The starting design is an 85-residue helical minibinder that lies against its target, a bacterial DUF2441 domain-containing protein, mainly along its second helix.

Target sequence: MPNKYFFACSYPLEVGSVILPGNWGRIVGMYNTNGFGNPWIQYREDVFERVRRDEYPNLPSRLQSIFLCDSIENLREFLRVTNRAFDLTYEVSLVDPAEPVHRGCLSLLDFESKEGIDNFTRKAGLYWSGIGITRPEIVTTSRVRIDARI

Starting design: SKIEEIIKKISKLFKIETPDVKDFNLKERFELADELSNFANRAILQIEALKAGNGFVSESEIKYLENAKKARKEAKELFKVLRSQ

Modelled complex:
């Protein structure tokens, strides 16, 4: 198991602090109540969670997880592709080694202009199976400790 | 310029290095404005979600949230100025 992961966010974190998983699930929930965000993101997340629950129940729920990169190169690529040049970046470690960890492919989450809704069920299956990872992300229900700012 | 002033205000609110936009064309300036707006929106959502989950946030997180909301307002003004070009 790697000892070192990488995390990007838009607000400052203190070294030594511990970050709880699950904030993404709360953010997705806020998309509908505030009129902010893309409701297709909530739909996508619902499909991915349904497929996980039905076919991969031991893997971590994206809605209950924190998202990390397993290398600085993957972190840099993530920032570049998503236009996040101002994000604060950190070296981090997992606090709870018994919690599940999944390595999934971020590119399977992308919206394509001609895709129908049914395509997300197929993409979710690929995501949870771990096949064809071109843009890796780490999903875990572990707490995360901030080890250093980078 | 008015554009540079607004970008500087946003940069100070987030305590980041002010981007040098001297050689940016209009498309690049719109892309930067979009990036700054999205950064502010993400900061707001992340802290609001943290508060919803924990029931509180620290005083420094409250101040950063206030700054992120001000930055979002400045980003809206930046888009208004850019659209008038």
């Amino acid at each position: 198991m790697p000892n070192k992961y990488f995390f990007a966010c838009s607000y400052p974190l203190e070294v030594g602090s511990v970050i709880l998983p699950g904030n993404w699930g709360r953010i997705v929930g806020m998309y509908n109540t505030n009129g902010f965000g893309n409701p297709w993101i909530q739909y996508r997340e619902d499909v991915f969670e349904r497929v996980r629950r039905d076919e991969y129940p031991n893997l971590p729920s994206r809605l209950q997880s924190i998202f990390l990169c397993d290398s600085i190169e993957n972190l840099r690529e993530f920032l570049r592709v998503t236009n996040r040049a101002f994000d604060l970046t950190y070296e981090v470690s997992l606090v709870d080694p018994a919690e599940p960890v999944h390595r999934g492919c971020l590119s399977l989450l992308d919206f394509e202009s001609k895709e129908g809704i049914d395509n997300f069920t197929r993409k979710a299956g690929l995501y949870w199976s771990g096949i064809g990872i071109t843009r890796p992300e780490i999903v875990t229900t572990s707490r995360v400790r901030i080890d250093a700012r980078i | 310029s008015k554009i540079e002033e607004i970008i500087k205000k946003i940069s100070k609110l987030f305590k980041i290095e002010t981007p040098d936009v001297k050689d940016f064309n209009l498309k690049e300036r719109f892309e930067l404005a979009d990036e700054l707006s999205n950064f502010a929106n993400r900061a707001i959502l992340q802290i609001e979600a943290l508060k919803a989950g924990n029931g509180f946030v620290s005083e420094s997180e409250i101040k950063y949230l206030e700054n992120a909301k001000k930055a979002r307002k400045e980003a809206k003004e930046l888009f208004k100025v850019l659209r008038s070009q």

All structures here are models, and any gain, loss or preservation of binding is computed rather than measured.

Binder residues I16 and P19, in a loop, join L32, E35, L36 and F39 of helix 2 around the target's F86. Further along that helix, the binder's Q46 hydrogen-bonds to target S10, while its L45 and A49 meet a target helix carrying R26, I27 and M30. From helix 3, the binder's Y64 rests on target Y11 and P12. Each variant is built on the current lead, initially this design, and compared with it.

Are F39L and N54R predicted to make this binder stickier to the target?

Result: No, about equally sticky, so the lead is unchanged. In helix 2, F39 touches target S10 and F86, whereas the smaller leucine reaches only S10. Binder position 54 has no steady contact as either asparagine or arginine. The phenyl ring appears dispensable, at least in this pairing.

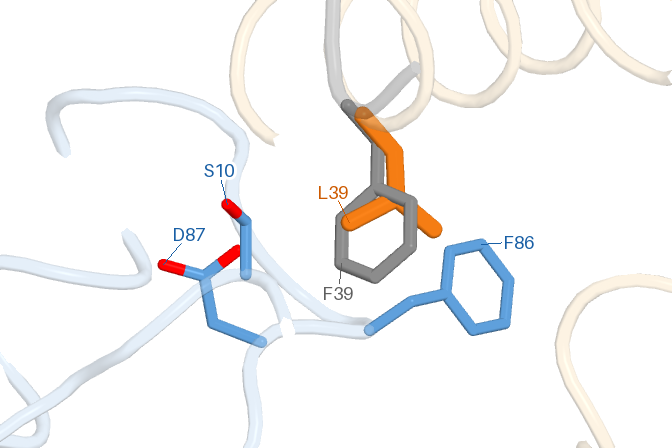
F39L beside target S10, F86 and D87, with the old side chain gray, the new one orange and target residues blue. Only one of the repeated predictions is pictured each time, with dashes for its possible hydrogen bonds; the description keeps to bonds found in a majority of the models.

What's the predicted effect of L32K and L50I on binding?

Result: Negative, and neither is kept. K32 still lies against target F86, but puts a charge where leucine offered a purely hydrophobic surface. At the other end of helix 2, I50 keeps the backbone hydrogen bond to target N23 and adds contact with Y11. The lysine is a plausible culprit, though the two effects cannot be separated.

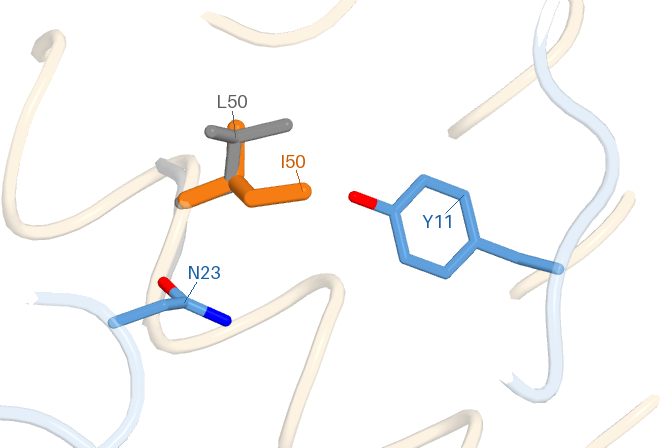
L50I with target Y11 and N23.

How is the effect of N41M and A49Y on modelled binding best characterised?

Result: Strongly unfavourable; the starting design stays. Both helix 2 substitutions add contacts: M41 reaches target F36, and Y49 adds M30 to the R26 and I27 that alanine touched. However, the binder's Q46 loses its hydrogen bonds to target S10, and its L50 loses the one to N23. The bulky tyrosine may wedge the helices apart.

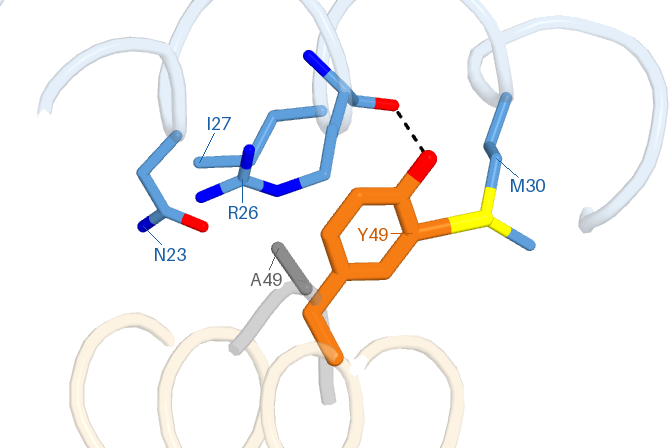
A49Y with target N23, R26, I27 and M30.

Are N41E and E61Q expected to make the binder–target association less stable?

Result: No, it is predicted to become more stable, and this variant becomes the current lead. E41 lies against target F36, where asparagine made no steady contact, probably helped by its longer side chain. In helix 3, Q61 drops a negative charge but only grazes target Y11, as glutamate did. Two hydrogen bonds to target S10 disappear, so the contacts explain the gain poorly, and neither substitution can take sole credit.

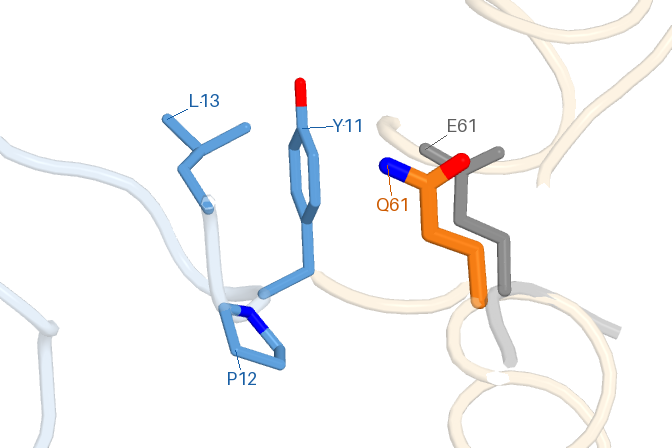
E61Q with target Y11, P12 and L13.

Does L36I make the binder stickier in the model?

Result: No, less sticky, and leucine stays. Both side chains touch target F86 from helix 2, but elsewhere the binder's L45 loses target F36 and its Y64 loses a hydrogen bond to the S10 backbone. Isoleucine branches closer to the main chain, which may spoil the fit enough to shift the helix.

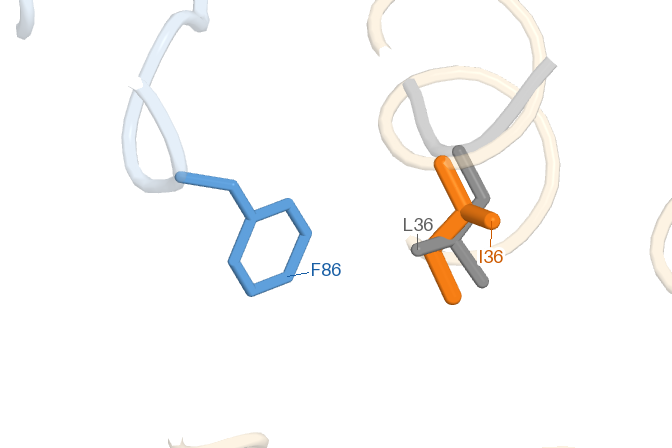
L36I beside target F86.

What do E35Y and N54S do to predicted binding?

Result: Negative, and heavily so; both are dropped. Y35 touches target N83 and F86 as glutamate did, but lacks its hydrogen bond to the A85 backbone. The binder also loses L32's contact with target F86 and R42's salt bridge to D87, while S54 gives up a glancing contact with target L20. A rigid ring may be too bulky beside this loop.

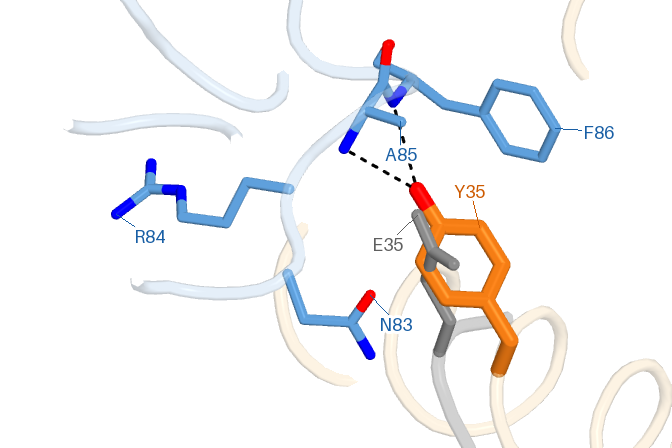
E35Y with target N83, R84, A85 and F86.

How would one characterise the computed effect of P19M and E35F?

Result: Unfavourable: binding suffers and the lead stands. M19 loses the loop proline's contact with target F86. F35 stays against target N83 and F86 but cannot hydrogen-bond through its side chain, and the binder's L32 and L36 both part from F86. This again suggests that a ring at 35 disturbs the cluster, although losing proline may contribute.

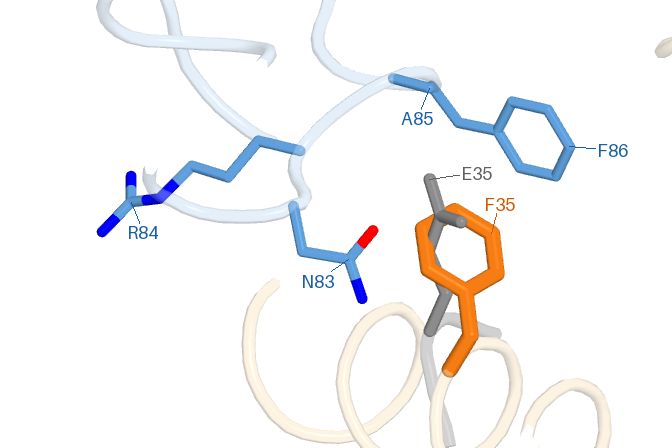
E35F with target N83, R84, A85 and F86.

Is F39H predicted to make the association less stable?

Result: No, more stable, and H39 enters the current lead. Histidine touches target S10 and F86 just as phenylalanine did. The binder's Q46 gains contact with target S10 and its Q61 hydrogen-bonds to the P12 backbone, though other contacts go, including R42's salt bridge to target D87. This lone substitution earns the credit, perhaps because a compact polar ring suits a site lying between a serine and an aromatic residue.

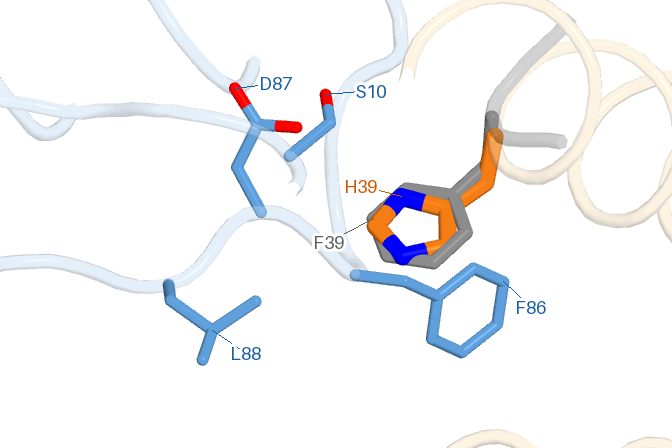
F39H with target S10, F86, D87 and L88.

Should A49V and N54D make the binder stickier, according to the model?

Result: No, less sticky, so neither is carried forward. V49 touches target N23, R26 and I27 but loses alanine's backbone hydrogen bond to R26, while D54 settles against target L20. The binder's Q46 and L50 both lose their backbone hydrogen bonds to target N23. Even valine may be too large for a close approach here.

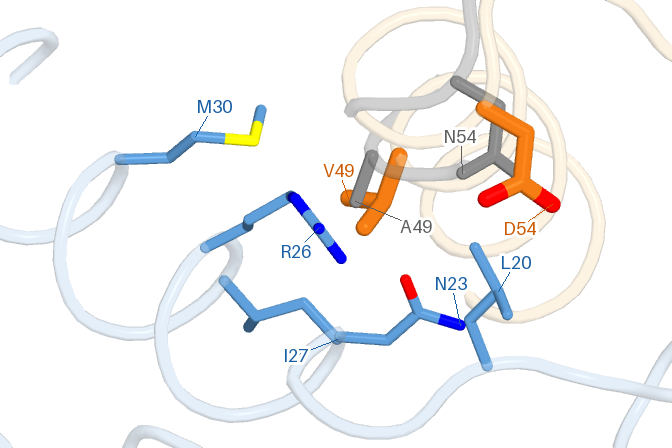
A49V and N54D with target L20, N23, R26, I27 and M30.

What verdict sums up the predicted effect of H39Y and G53E?

Result: Negative, by a wide margin, leaving the lead in place. Y39 keeps histidine's contacts with target S10 and F86 and adds a hydrogen bond to the F86 backbone. E53 lies against target R26, which glycine hardly reached. These apparent gains do not explain the decline; crowding by either larger residue is possible.

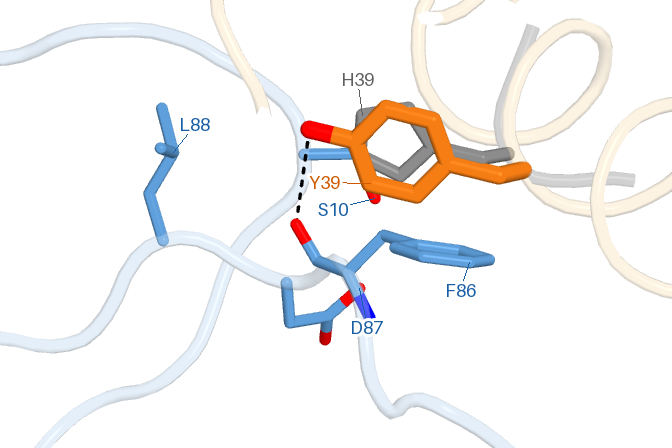
H39Y with target S10, F86, D87 and L88.

How is the effect of E35Q on computed binding best described?

Result: Neutral: binding is essentially unaltered, and the lead keeps E35. Glutamine preserves the packing against target N83 and F86, and trades the hydrogen bond to the A85 backbone for one to N83. The negative charge seems unnecessary when a polar side chain of similar shape replaces it.

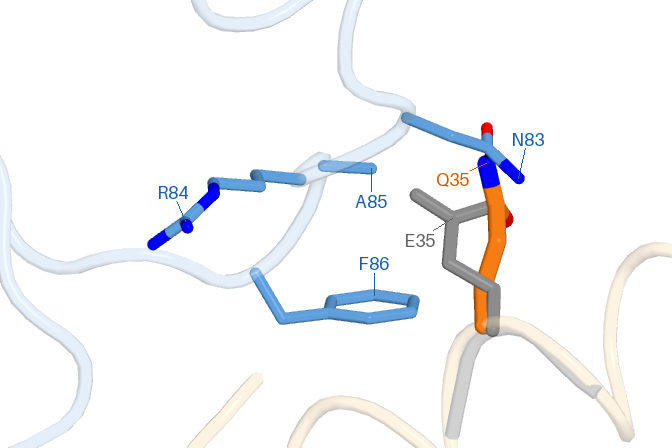
E35Q with target N83, R84, A85 and F86.

Do A43H and Q46I make the modelled association less stable?

Result: Yes, much less stable, and both are discarded. In the middle of helix 2, Q46 hydrogen-bonds to target S10 and touches Y11 and I27. Isoleucine keeps only the Y11 contact and a backbone hydrogen bond to target N23. H43, larger than alanine, adds contact with target Y11 and a hydrogen bond to the S10 backbone. Losing the glutamine amide probably matters, but histidine may also crowd the site.

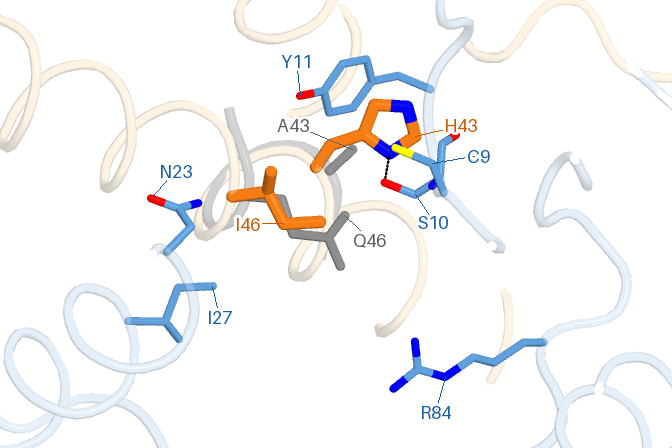
Q46I and A43H with target C9, S10, Y11, N23, I27 and R84.

Are P19I and R42Y expected to make the binder stickier?

Result: No, about equally sticky; the lead remains. I19 preserves proline's contact with target F86. In helix 2, Y42 still touches target R84, removes the positive charge beside it and also reaches target F36. The binder's E35, however, loses its hydrogen bond to target A85, so gains and losses may cancel.

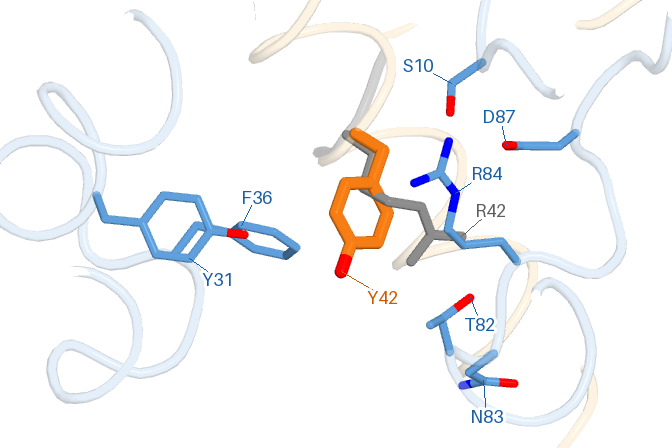
R42Y with target S10, Y31, F36, T82, N83, R84 and D87.

How do L36F and A49I affect predicted binding?

Result: Negative, severely, and neither is retained. The binder's new F36 touches target F86, as leucine did. I49 meets target M30 but loses alanine's packing and backbone hydrogen bond with R26. Hydrogen bonds from binder E35 to target A85 and from binder Q46 to the S10 backbone also vanish. Both positions may lack room for a larger side chain.

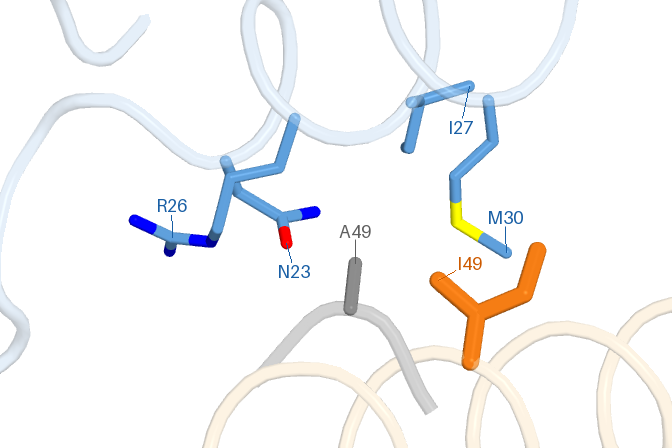
A49I with target N23, R26, I27 and M30.

What characterises the modelled effect of R42E and Y64N?

Result: Neutral: binding barely moves, and the lead stays. E42 reverses the charge near target R84 but only brushes it, where arginine lay against it. In helix 3, N64 keeps tyrosine's contacts with target Y11 and P12 and adds a hydrogen bond to the P12 backbone. Lost hydrogen bonds at the binder's E35 and Q46 may offset any benefit.

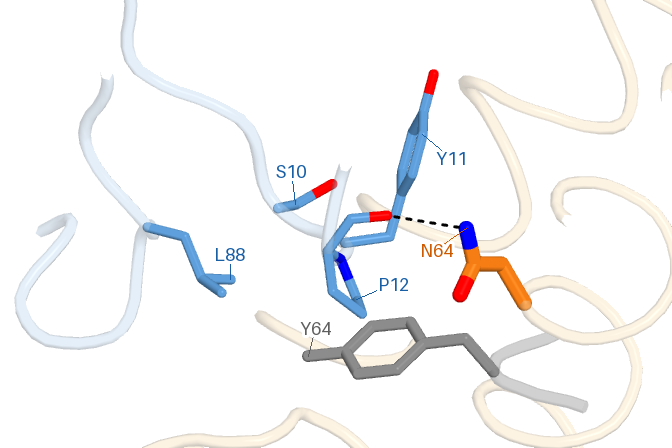
Y64N with target S10, Y11, P12 and L88.

Is S60K computed to make the association less stable?

Result: No, stability is about the same, and serine stays. From helix 3, S60 hardly reaches target P12 and E14, whereas lysine touches P12 and forms a salt bridge with E14. An ion pair at the interface edge may gain little because water competes for both charges.

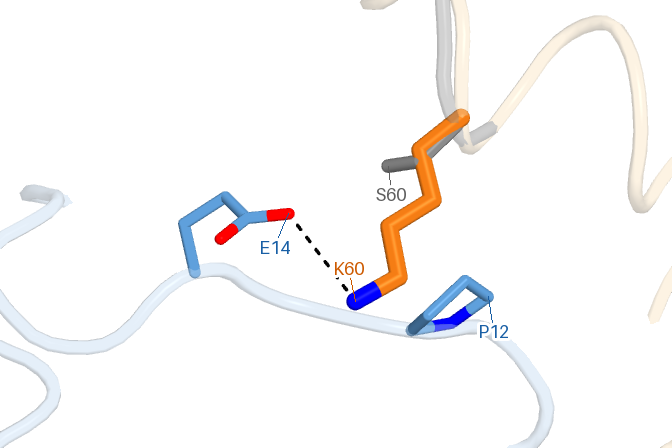
S60K with target P12 and E14.

Do L32D and Q61W make the binder stickier in the prediction?

Result: No, far less sticky; the lead is unchanged. Short, charged D32 abandons leucine's contact with target F86. W61 keeps a hydrogen bond to the target's P12 backbone but shifts its packing from P12 to Y11 and L13. Weakening the hydrophobic cluster around F86 is a likely cause, though tryptophan's bulk could share the blame.

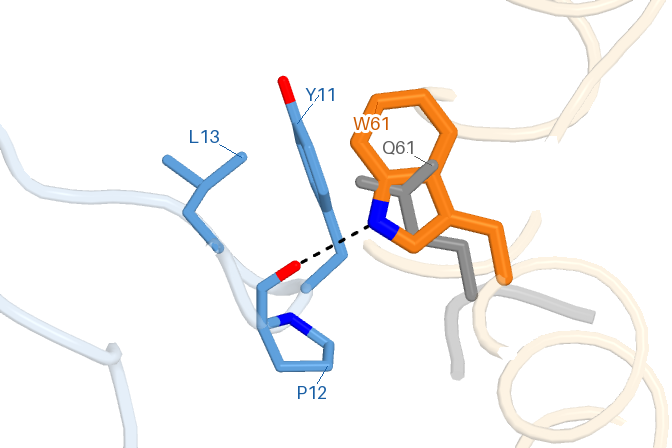
Q61W with target Y11, P12 and L13.

What's the predicted effect of E35Q and L50A?

Result: Positive, and this variant becomes the current lead. Q35 again exchanges a hydrogen bond to target A85 for one to N83. A50 gives up leucine's packing on target Y11 and N23 but retains the backbone hydrogen bond to N23. The binder's H39 and R42 gain hydrogen bonds to target S10, and R42 recovers its salt bridge to D87. Since E35Q alone was neutral on the same lead, the gain points to L50A or the combination, perhaps because alanine lets helix 2 seat better.

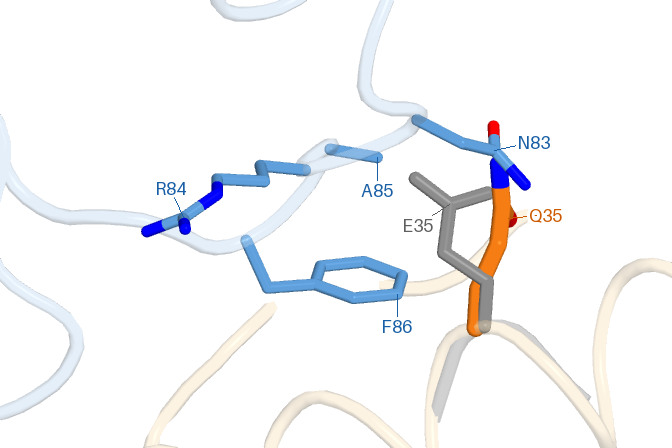
E35Q with target N83, R84, A85 and F86.

That last variant is the best overall. It carries E35Q, F39H, N41E, L50A and E61Q, has a confidently modelled interface, and is predicted to bind far better than the starting design.

Final design: SKIEEIIKKISKLFKIETPDVKDFNLKERFELADQLSNHAERAILQIEAAKAGNGFVSESQIKYLENAKKARKEAKELFKVLRSQ

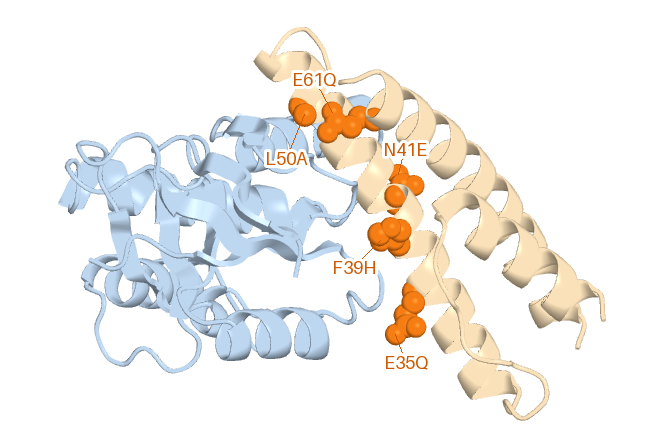
The final complex, with the target pale blue, the binder pale orange and side chains that differ from the start as orange spheres.

For this target, the predictions favour a closely seated helix with hydrophobic packing around target F86 and hydrogen bonds around target S10. The binder's I16, L32 and L36 supply that packing; variants with a charge at 32, or isoleucine or phenylalanine at 36, fare worse. Binder position 35 suits glutamate or glutamine rather than an aromatic ring. Beside target S10, histidine is preferred at binder position 39, and A43 and Q46 are best kept.

Along the target helix, the predictions favour keeping the binder's L45 for hydrophobic contact and small alanines at 49 and 50. Every variant that enlarges 49 does worse, though each has a second substitution. The binder's E41 and Q61 help as a pair, while its positions 42, 60 and 64 appear more tolerant. Extra bulk is best avoided when it displaces the binder's hydrogen bonds to target S10 and N23, even if it adds contacts of its own.